# Fitting a helical minibinder to a cupin surface

How can a small helical protein cover exposed hydrophobic side chains while also satisfying the polar groups between them? That is the problem at this site on a quercetin dioxygenase-like cupin family protein from Aminobacter, where strands, loops and a helix bring together greasy patches, backbone groups and positive charges.

Target sequence: MQVTAQAKVEIASQILWFGDNLMTIRVPASAGNDQISIIECRMPQGETTPLHVNLCEDEIIHILEGTMCFRVDGRIFLAHAGQTVMAPKGIPHTFRVDSADGATCLIVTQGGDFEQMIRQMSVPAPSATLPPKAERTPETAKRFFEICAKNNIQVIGAPLP

Starting binder: MNKYQVLSKVLAEQYDEIFENGDDEVMNELQEFFEEIADDVSPEELYELLLEKFEEIKRRRRQ

This is the structural model for those sequences.
Amino acid sequence: MQVTAQAKVEIASQILWFGDNLMTIRVPASAGNDQISIIECRMPQGETTPLHVNLCEDEIIHILEGTMCFRVDGRIFLAHAGQTVMAPKGIPHTFRVDSADGATCLIVTQGGDFEQMIRQMSVPAPSATLPPKAERTPETAKRFFEICAKNNIQVIGAPLP
Amino acid sequence: MNKYQVLSKVLAEQYDEIFENGDDEVMNELQEFFEEIADDVSPEELYELLLEKFEEIKRRRRQ
Repeated sequence: MQVTAQAKVEIASQILWFGDNLMTIRVPASAGNDQISIIECRMPQGETTPLHVNLCEDEIIHILEGTMCFRVDGRIFLAHAGQTVMAPKGIPHTFRVDSADGATCLIVTQGGDFEQMIRQMSVPAPSATLPPKAERTPETAKRFFEICAKNNIQVIGAPLP
Repeated sequence: MNKYQVLSKVLAEQYDEIFENGDDEVMNELQEFFEEIADDVSPEELYELLLEKFEEIKRRRRQ
């Protein structure tokens, strides 16, 4: 006997490998009318971004697990699980994962720029596990700069040390 | 073009030489110079000043 399949309003998650990170798109910008995007990021210890500015989107980072060091508008501080960091559009920011077991956060944006950058830089993840360590080359860095710029994200400096 | 787009453009165009000459340290020097002057000049002047600063950095680091 097969019961009738029940239609549910559920957003299927897409899992991606982005550099050394596992990215899970929990709410795509296309899911709602206001282009809100929620991406869960699982990151190894030491993971960092270059210093950058989102020209068109505020970026909200809510920490689920671990400890991350942020630089926002020149101010350096730690954020722990349960805390939320706001990086407003137009404001330089970067972070580094400090906790030994890595970190997991939700990144919430509106407008689709960050999500499109992630999609353009990533490959499908074969499973919900961290990727193997990626090779860092001038070629990968230049491609990252280009894709960020196409999505209104300006790389303007080095990561946290 | 706003000031951050100018800095990002310089970093992207010059990245091979930035990588060869110290990578993060060079980017930090350019960012610090940018913070000193970017609000006081036009985008066109900023672009030229950043390129001049980068040439100075490269010259210093070759020694």

Every structure and outcome here reflects a computed picture of the interface, and none comes from an experiment.

At the start, the binder's first helix runs from the target's strands, around Ile156, to its helix at Pro138 through Phe145. The binder's second helix meets target Leu51, Gly157 and Ala158. Each candidate is made from, and compared with, the best design so far, called the baseline.

## The contact faces of the two helices

What happens when binder Met27 changes to Tyr? Predicted binding is much weaker. In the baseline, this second-helix methionine rests against target Gly157 and Ala158, whereas the candidate cannot be placed reliably. A rigid ring may fit poorly where a flexible chain lies so close to the target backbone.

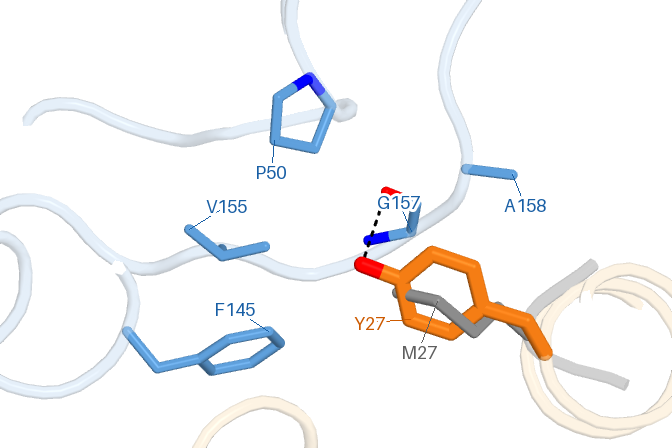
Met27 to Tyr, with the old side chain in gray, the new one in orange, and target residues including Phe145, Gly157 and Ala158 in blue. The close-ups each come from a single predicted structure, whose polar contacts are dashed; the text goes by what most predictions agree on, which may be fewer bonds.

How does the binder fare with Leu11 to Trp and Gln31 to Leu? The calculation strongly disfavors the pair. On the first helix, Trp11 keeps leucine's contact with target Ile156 and adds a hydrogen bond to its backbone, while position 31 on the second still meets target Leu51. However, binder Ala12 loses target Phe145. The bulky indole may disturb neighboring packing, though neither substitution is tested alone.

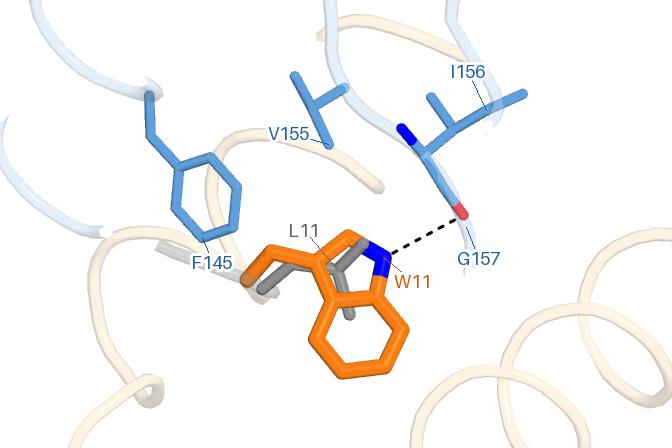
Leu11 to Trp, beside target Phe145, Val155, Ile156 and Gly157.

What does Asn28 to Leu do on the binder's second helix? Predicted binding is essentially unchanged, and the substitution is not kept. Both side chains only graze target Ala158, so the added hydrophobic surface probably has little to cover, although binder Asp24 gains a contact with target Pro159.

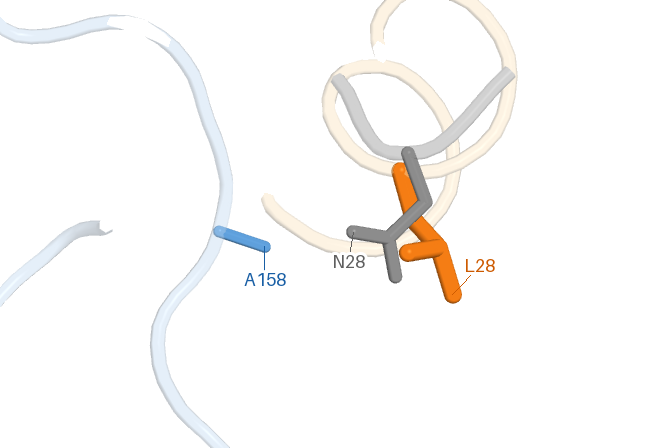
Asn28 to Leu, near target Ala158.

What follows from Tyr15 to Phe with Phe19 to Arg on the binder's first helix? Together they are expected to reduce affinity sharply. Tyr15 ordinarily nestles among target Pro138, Ala141, Lys142 and Phe145, and Phe19 also covers Pro138. With a hydroxyl removed and a ring exchanged for a positive charge, no dependable arrangement emerges. Arginine may be a poor partner for the proline's nonpolar face.

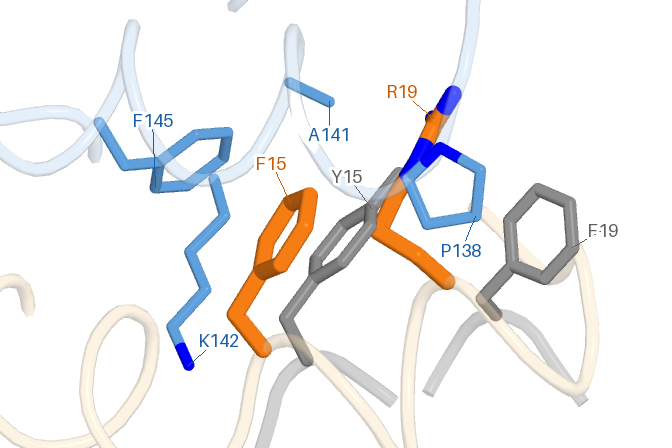
Tyr15 to Phe and Phe19 to Arg, with target Pro138, Ala141, Lys142 and Phe145.

And binder Tyr15 to Arg on its own? This candidate is heavily disfavored by the calculation. Tyrosine's contacts along the target helix vanish, and arginine finds no consistent partner. The site appears to suit a broad ring better than a flexible cation, which target Lys142 could also repel.

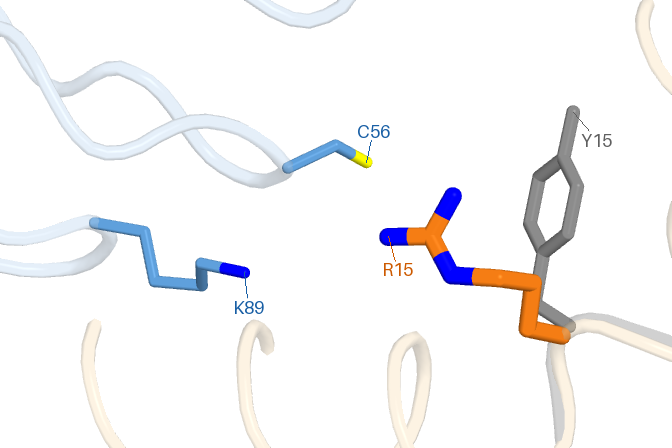
Tyr15 to Arg, with the old binder laid onto the new pose near target Cys56 and Lys89.

How do Leu7 to Asn and Gln31 to Glu affect the binder? Predicted binding becomes far weaker. The original residues lie against target Ile156 and Leu51, respectively, but the candidate's position is uncertain. A short amide and a carboxylate plausibly gain too little from these hydrocarbon surfaces to repay the cost of shedding water.

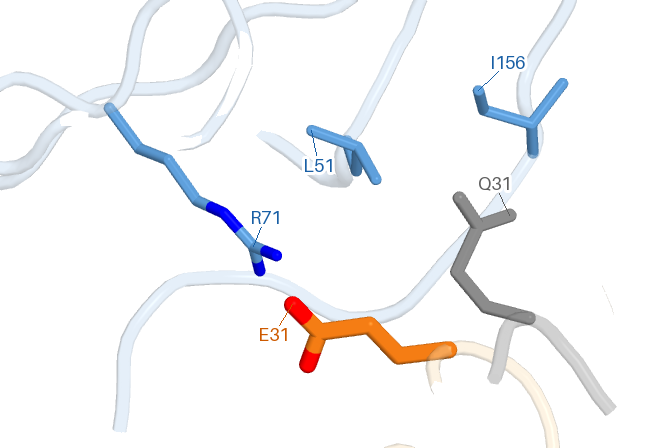
Gln31 to Glu, with the candidate laid onto the earlier pose beside target Leu51, Arg71 and Ile156.

What about Asn2 to Val together with Leu11 to Asp? A large loss of affinity is expected. Binder Asn2, in the opening loop, only skims target Leu55, while binder Leu11 sits against target Ile156. The candidate has no trustworthy placement. Putting a charge against isoleucine is the likelier cause, though the pairing leaves that unproven.

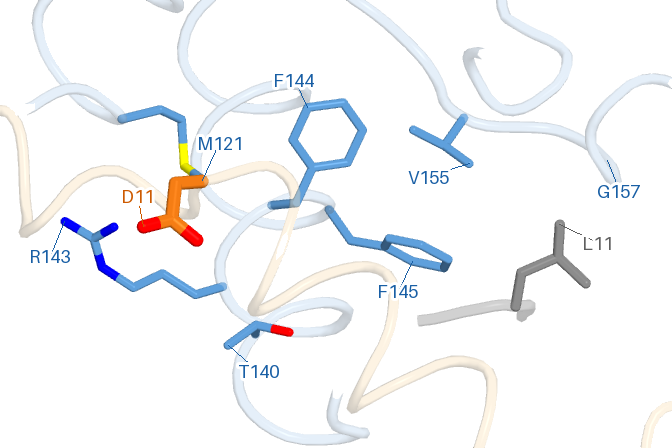
Leu11 to Asp, with the candidate laid onto the earlier pose near target residues including Phe144, Phe145 and Val155.

What comes of combining Met27 to Tyr with Gln31 to Ile? The calculation disfavors this by a wide margin. The binder's old contacts with target Gly157, Ala158 and Leu51 give way to an unresolved interface. This resembles Tyr27 alone, so Ile31 evidently does not compensate, and the starting design remains the baseline.

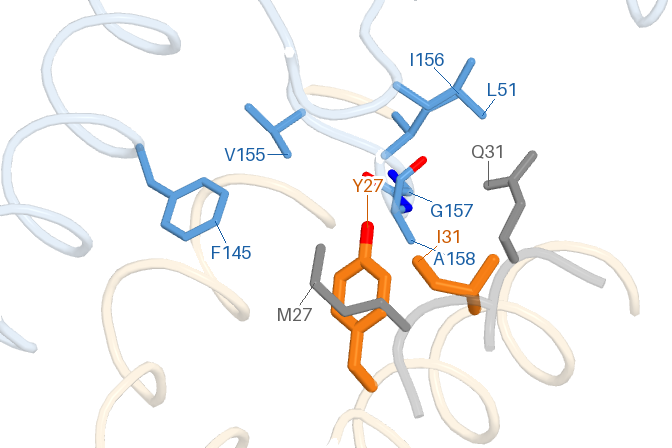
Met27 to Tyr and Gln31 to Ile, with target residues including Leu51, Ile156, Gly157 and Ala158.

## Around the target's strands and adjoining loop

What is the effect of binder Asp24 to Asn? Predicted binding is stronger, and this candidate becomes the baseline. Both residues touch target Ala158 from the second helix, so the contacts do not explain the gain. A neutral amide may be easier than a carboxylate to hold beside this nonpolar loop.

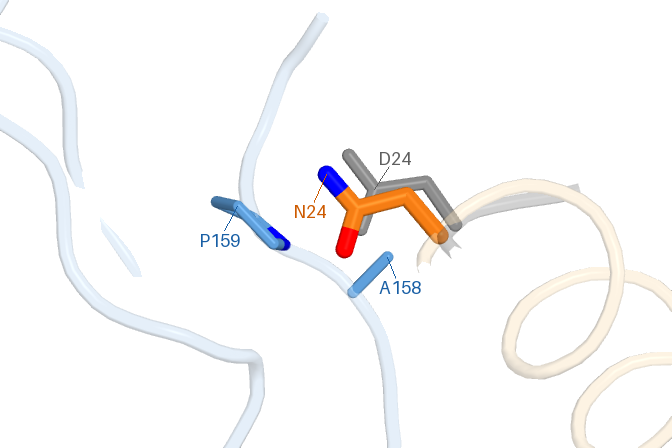
Asp24 to Asn, next to target Ala158 and Pro159.

How does this baseline respond to Ala12 to Ser and Gln31 to Tyr? The pair is expected to enhance affinity, and both are carried forward with Asn24. Binder Tyr31 retains target Leu51 and also reaches Ile156, whereas binder Ser12 only brushes target Phe145, which alanine met more fully. A ring spanning two aliphatic side chains is a plausible benefit, but serine's share cannot be separated.

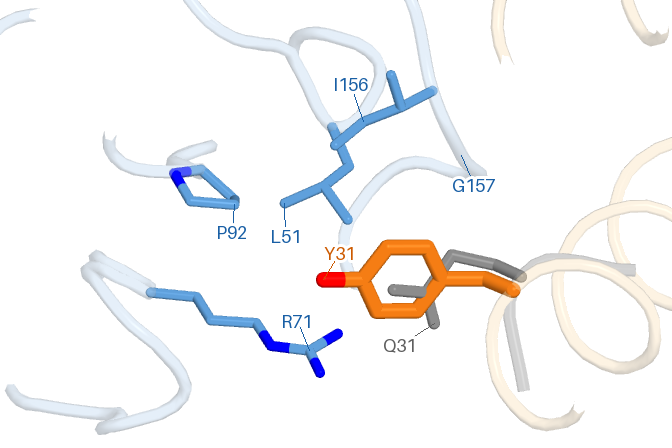
Gln31 to Tyr, among target Leu51, Arg71, Pro92, Ile156 and Gly157.

What happens with Leu11 to Ile and Ser12 to Asp? Predicted binding is much weaker. These binder positions leave target Ile156 and Phe145 as the binder adopts another orientation, with Ile11 against target Leu55 and Asp12 in a salt bridge with target Lys89. A charge beside the phenyl ring may make the original arrangement costly. A new salt bridge need not mean a better interface.

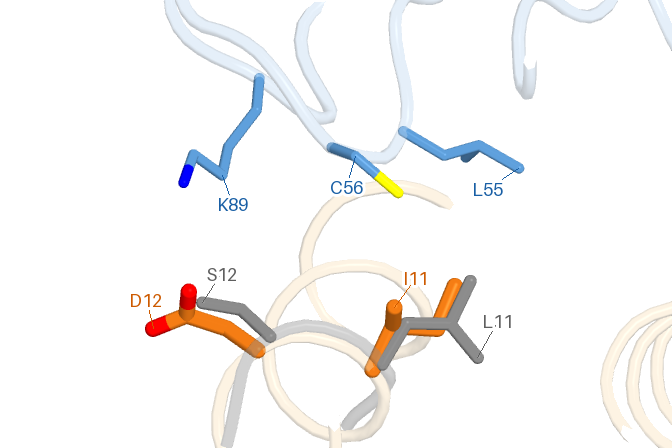
Leu11 to Ile and Ser12 to Asp, with the old binder laid onto the new pose near target Leu55, Cys56 and Lys89.

Where do Leu7 to Gln and Tyr31 to Met lead? The calculation strongly disfavors them. Both original binder residues touch target Ile156. Afterward the binder sits differently, with Gln7 just reaching target Gln83 and Met31 meeting target Ile60 and Thr84. Changing two partners of Ile156 at once may loosen what holds the helices in place.

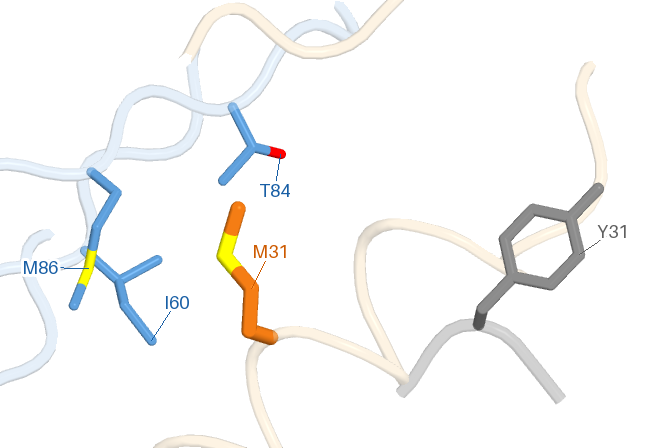
Tyr31 to Met, with the old binder laid onto the new pose beside target Ile60, Thr84 and Met86.

How does binder Gln5 to Leu fare? It is expected to reduce affinity. Glutamine, early in the first helix, lies against both target Leu55 and Gln154, while leucine keeps only Gln154. The longer side chain seems to span this spot better, despite being more polar.

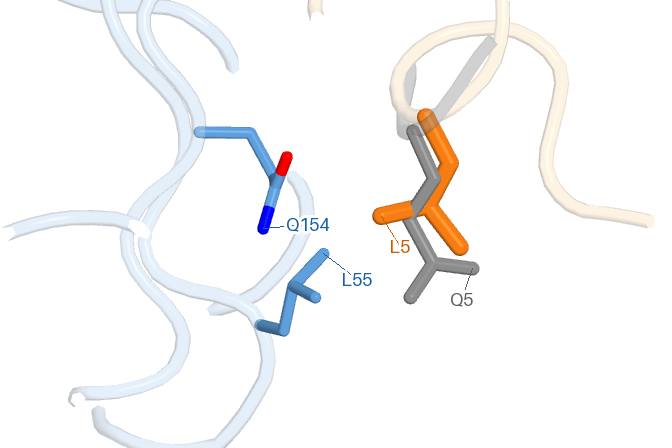
Gln5 to Leu, with target Leu55 and Gln154.

What results from Leu7 to Tyr and Met27 to Glu? Predicted binding weakens greatly. Where binder Leu7 covers target Ile156 and binder Met27 covers target Gly157 and Ala158, the candidate offers no reliable geometry. Crowding by the ring, burial of the acid, or both could be responsible.

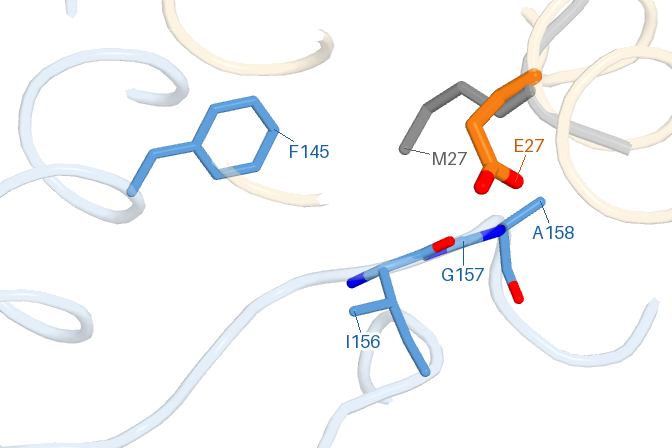
Met27 to Glu, with the candidate laid onto the earlier pose near target Phe145, Ile156, Gly157 and Ala158.

## The target's helix and the loop before it

What do Leu11 to Ile and Phe19 to Trp do together? The calculation favors them, and both join the baseline. Binder Ile11 keeps target Ile156 and adds Phe145, while binder Trp19 extends from target Pro138 onto Arg136 and Thr137. Either wider footprint could contribute. Since Ile11 is accommodated here, its earlier setback more likely reflects Asp12 or that particular combination.

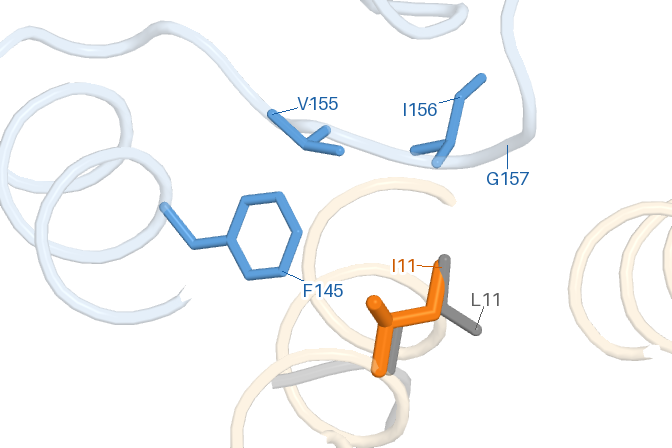
Leu11 to Ile, beside target Phe145, Val155, Ile156 and Gly157.

How about Gln5 to Tyr with Tyr15 to Phe? Predicted binding is weaker. Binder Tyr5 loses target Leu55 and scarcely reaches Gln154. In this baseline, binder Tyr15 hydrogen-bonds to target Arg136, and phenylalanine loses both that bond and Pro138 while keeping Ala141, Lys142 and Phe145. The hydroxyl probably helps, although losses at position 5 could also account for the result.

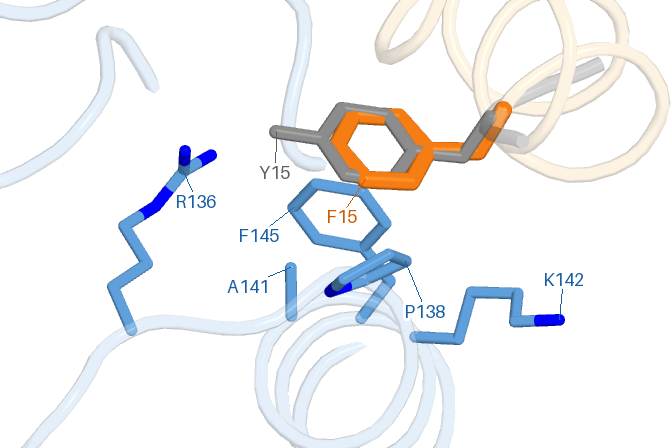
Tyr15 to Phe, with target Arg136, Pro138, Ala141, Lys142 and Phe145.

What changes with Asp16 to Glu and Trp19 to Leu? This pair is expected to reduce affinity, so the baseline stands. Either acid at binder position 16 forms a salt bridge with target Lys142, but Leu19 retains only target Pro138. Target Arg136 also loses its hydrogen bond with binder Tyr15 and its salt bridge with binder Asp23. The broad indole may help position that arginine, though an effect of Glu16 cannot be excluded.

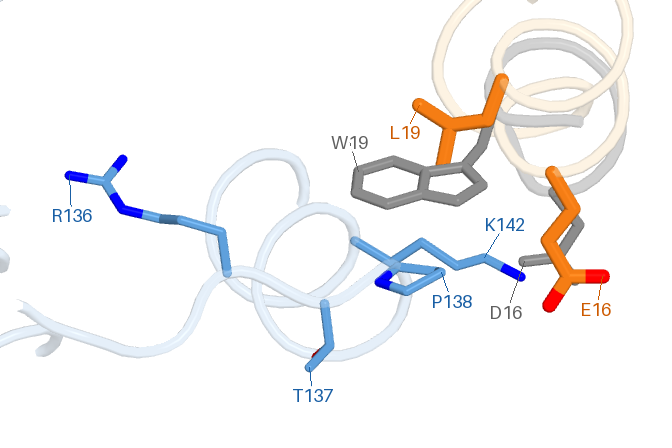
Asp16 to Glu and Trp19 to Leu, near target Arg136, Thr137, Pro138 and Lys142.

## The whole interface

The best design carries Leu11 to Ile, Ala12 to Ser, Phe19 to Trp, Asp24 to Asn and Gln31 to Tyr. Its predicted binding is far stronger than that of the starting binder, and its interface is modelled with confidence.

Final binder: MNKYQVLSKVISEQYDEIWENGDNEVMNELYEFFEEIADDVSPEELYELLLEKFEEIKRRRRQ

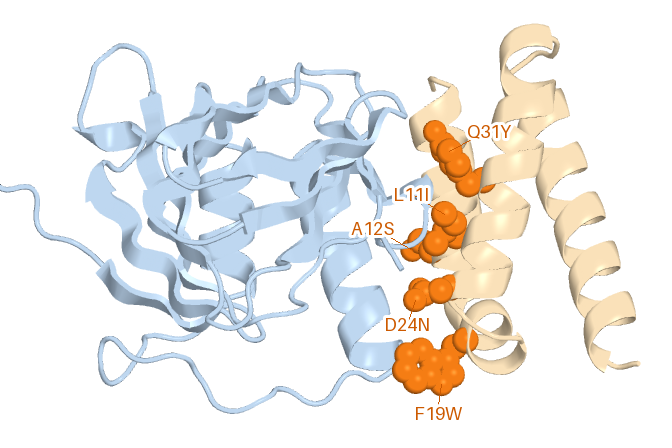
The final complex, with the target in pale blue, the binder in pale orange, and side chains that differ from the start as orange spheres.

The predictions favor a hydrophobic cluster around target Ile156, supplied by binder Tyr4, Leu7, Ile11 and Tyr31, with medium aliphatic chains at 7 and 11 and a ring at 31. Beside target Ala158, they favor a flexible Met27 and a neutral Asn24 on the binder. At the target's helix and preceding loop, they favor the binder's broad aromatics Tyr15 and Trp19, flanked by Asp16 and Asp23 pairing with target Lys142 and Arg136. Binder Gln5 spans target Leu55 and Gln154, while binder Ser8 hydrogen-bonds to target Gln154 and the Val155 backbone. Binder Tyr4, Ser8 and Asp23 are never varied, so their roles rest on contacts alone.

The calculations disfavor tyrosine at binder position 27, arginine at 15 and leucine at 5. Paired substitutions also caution against polar residues at 7, tryptophan at 11, a smaller side chain at 19, and charges at 11, 12, 19, 27 or 31. Overall, the predictions favor side chains sized to fit the nonpolar center, with acids placed where the target offers a positive partner.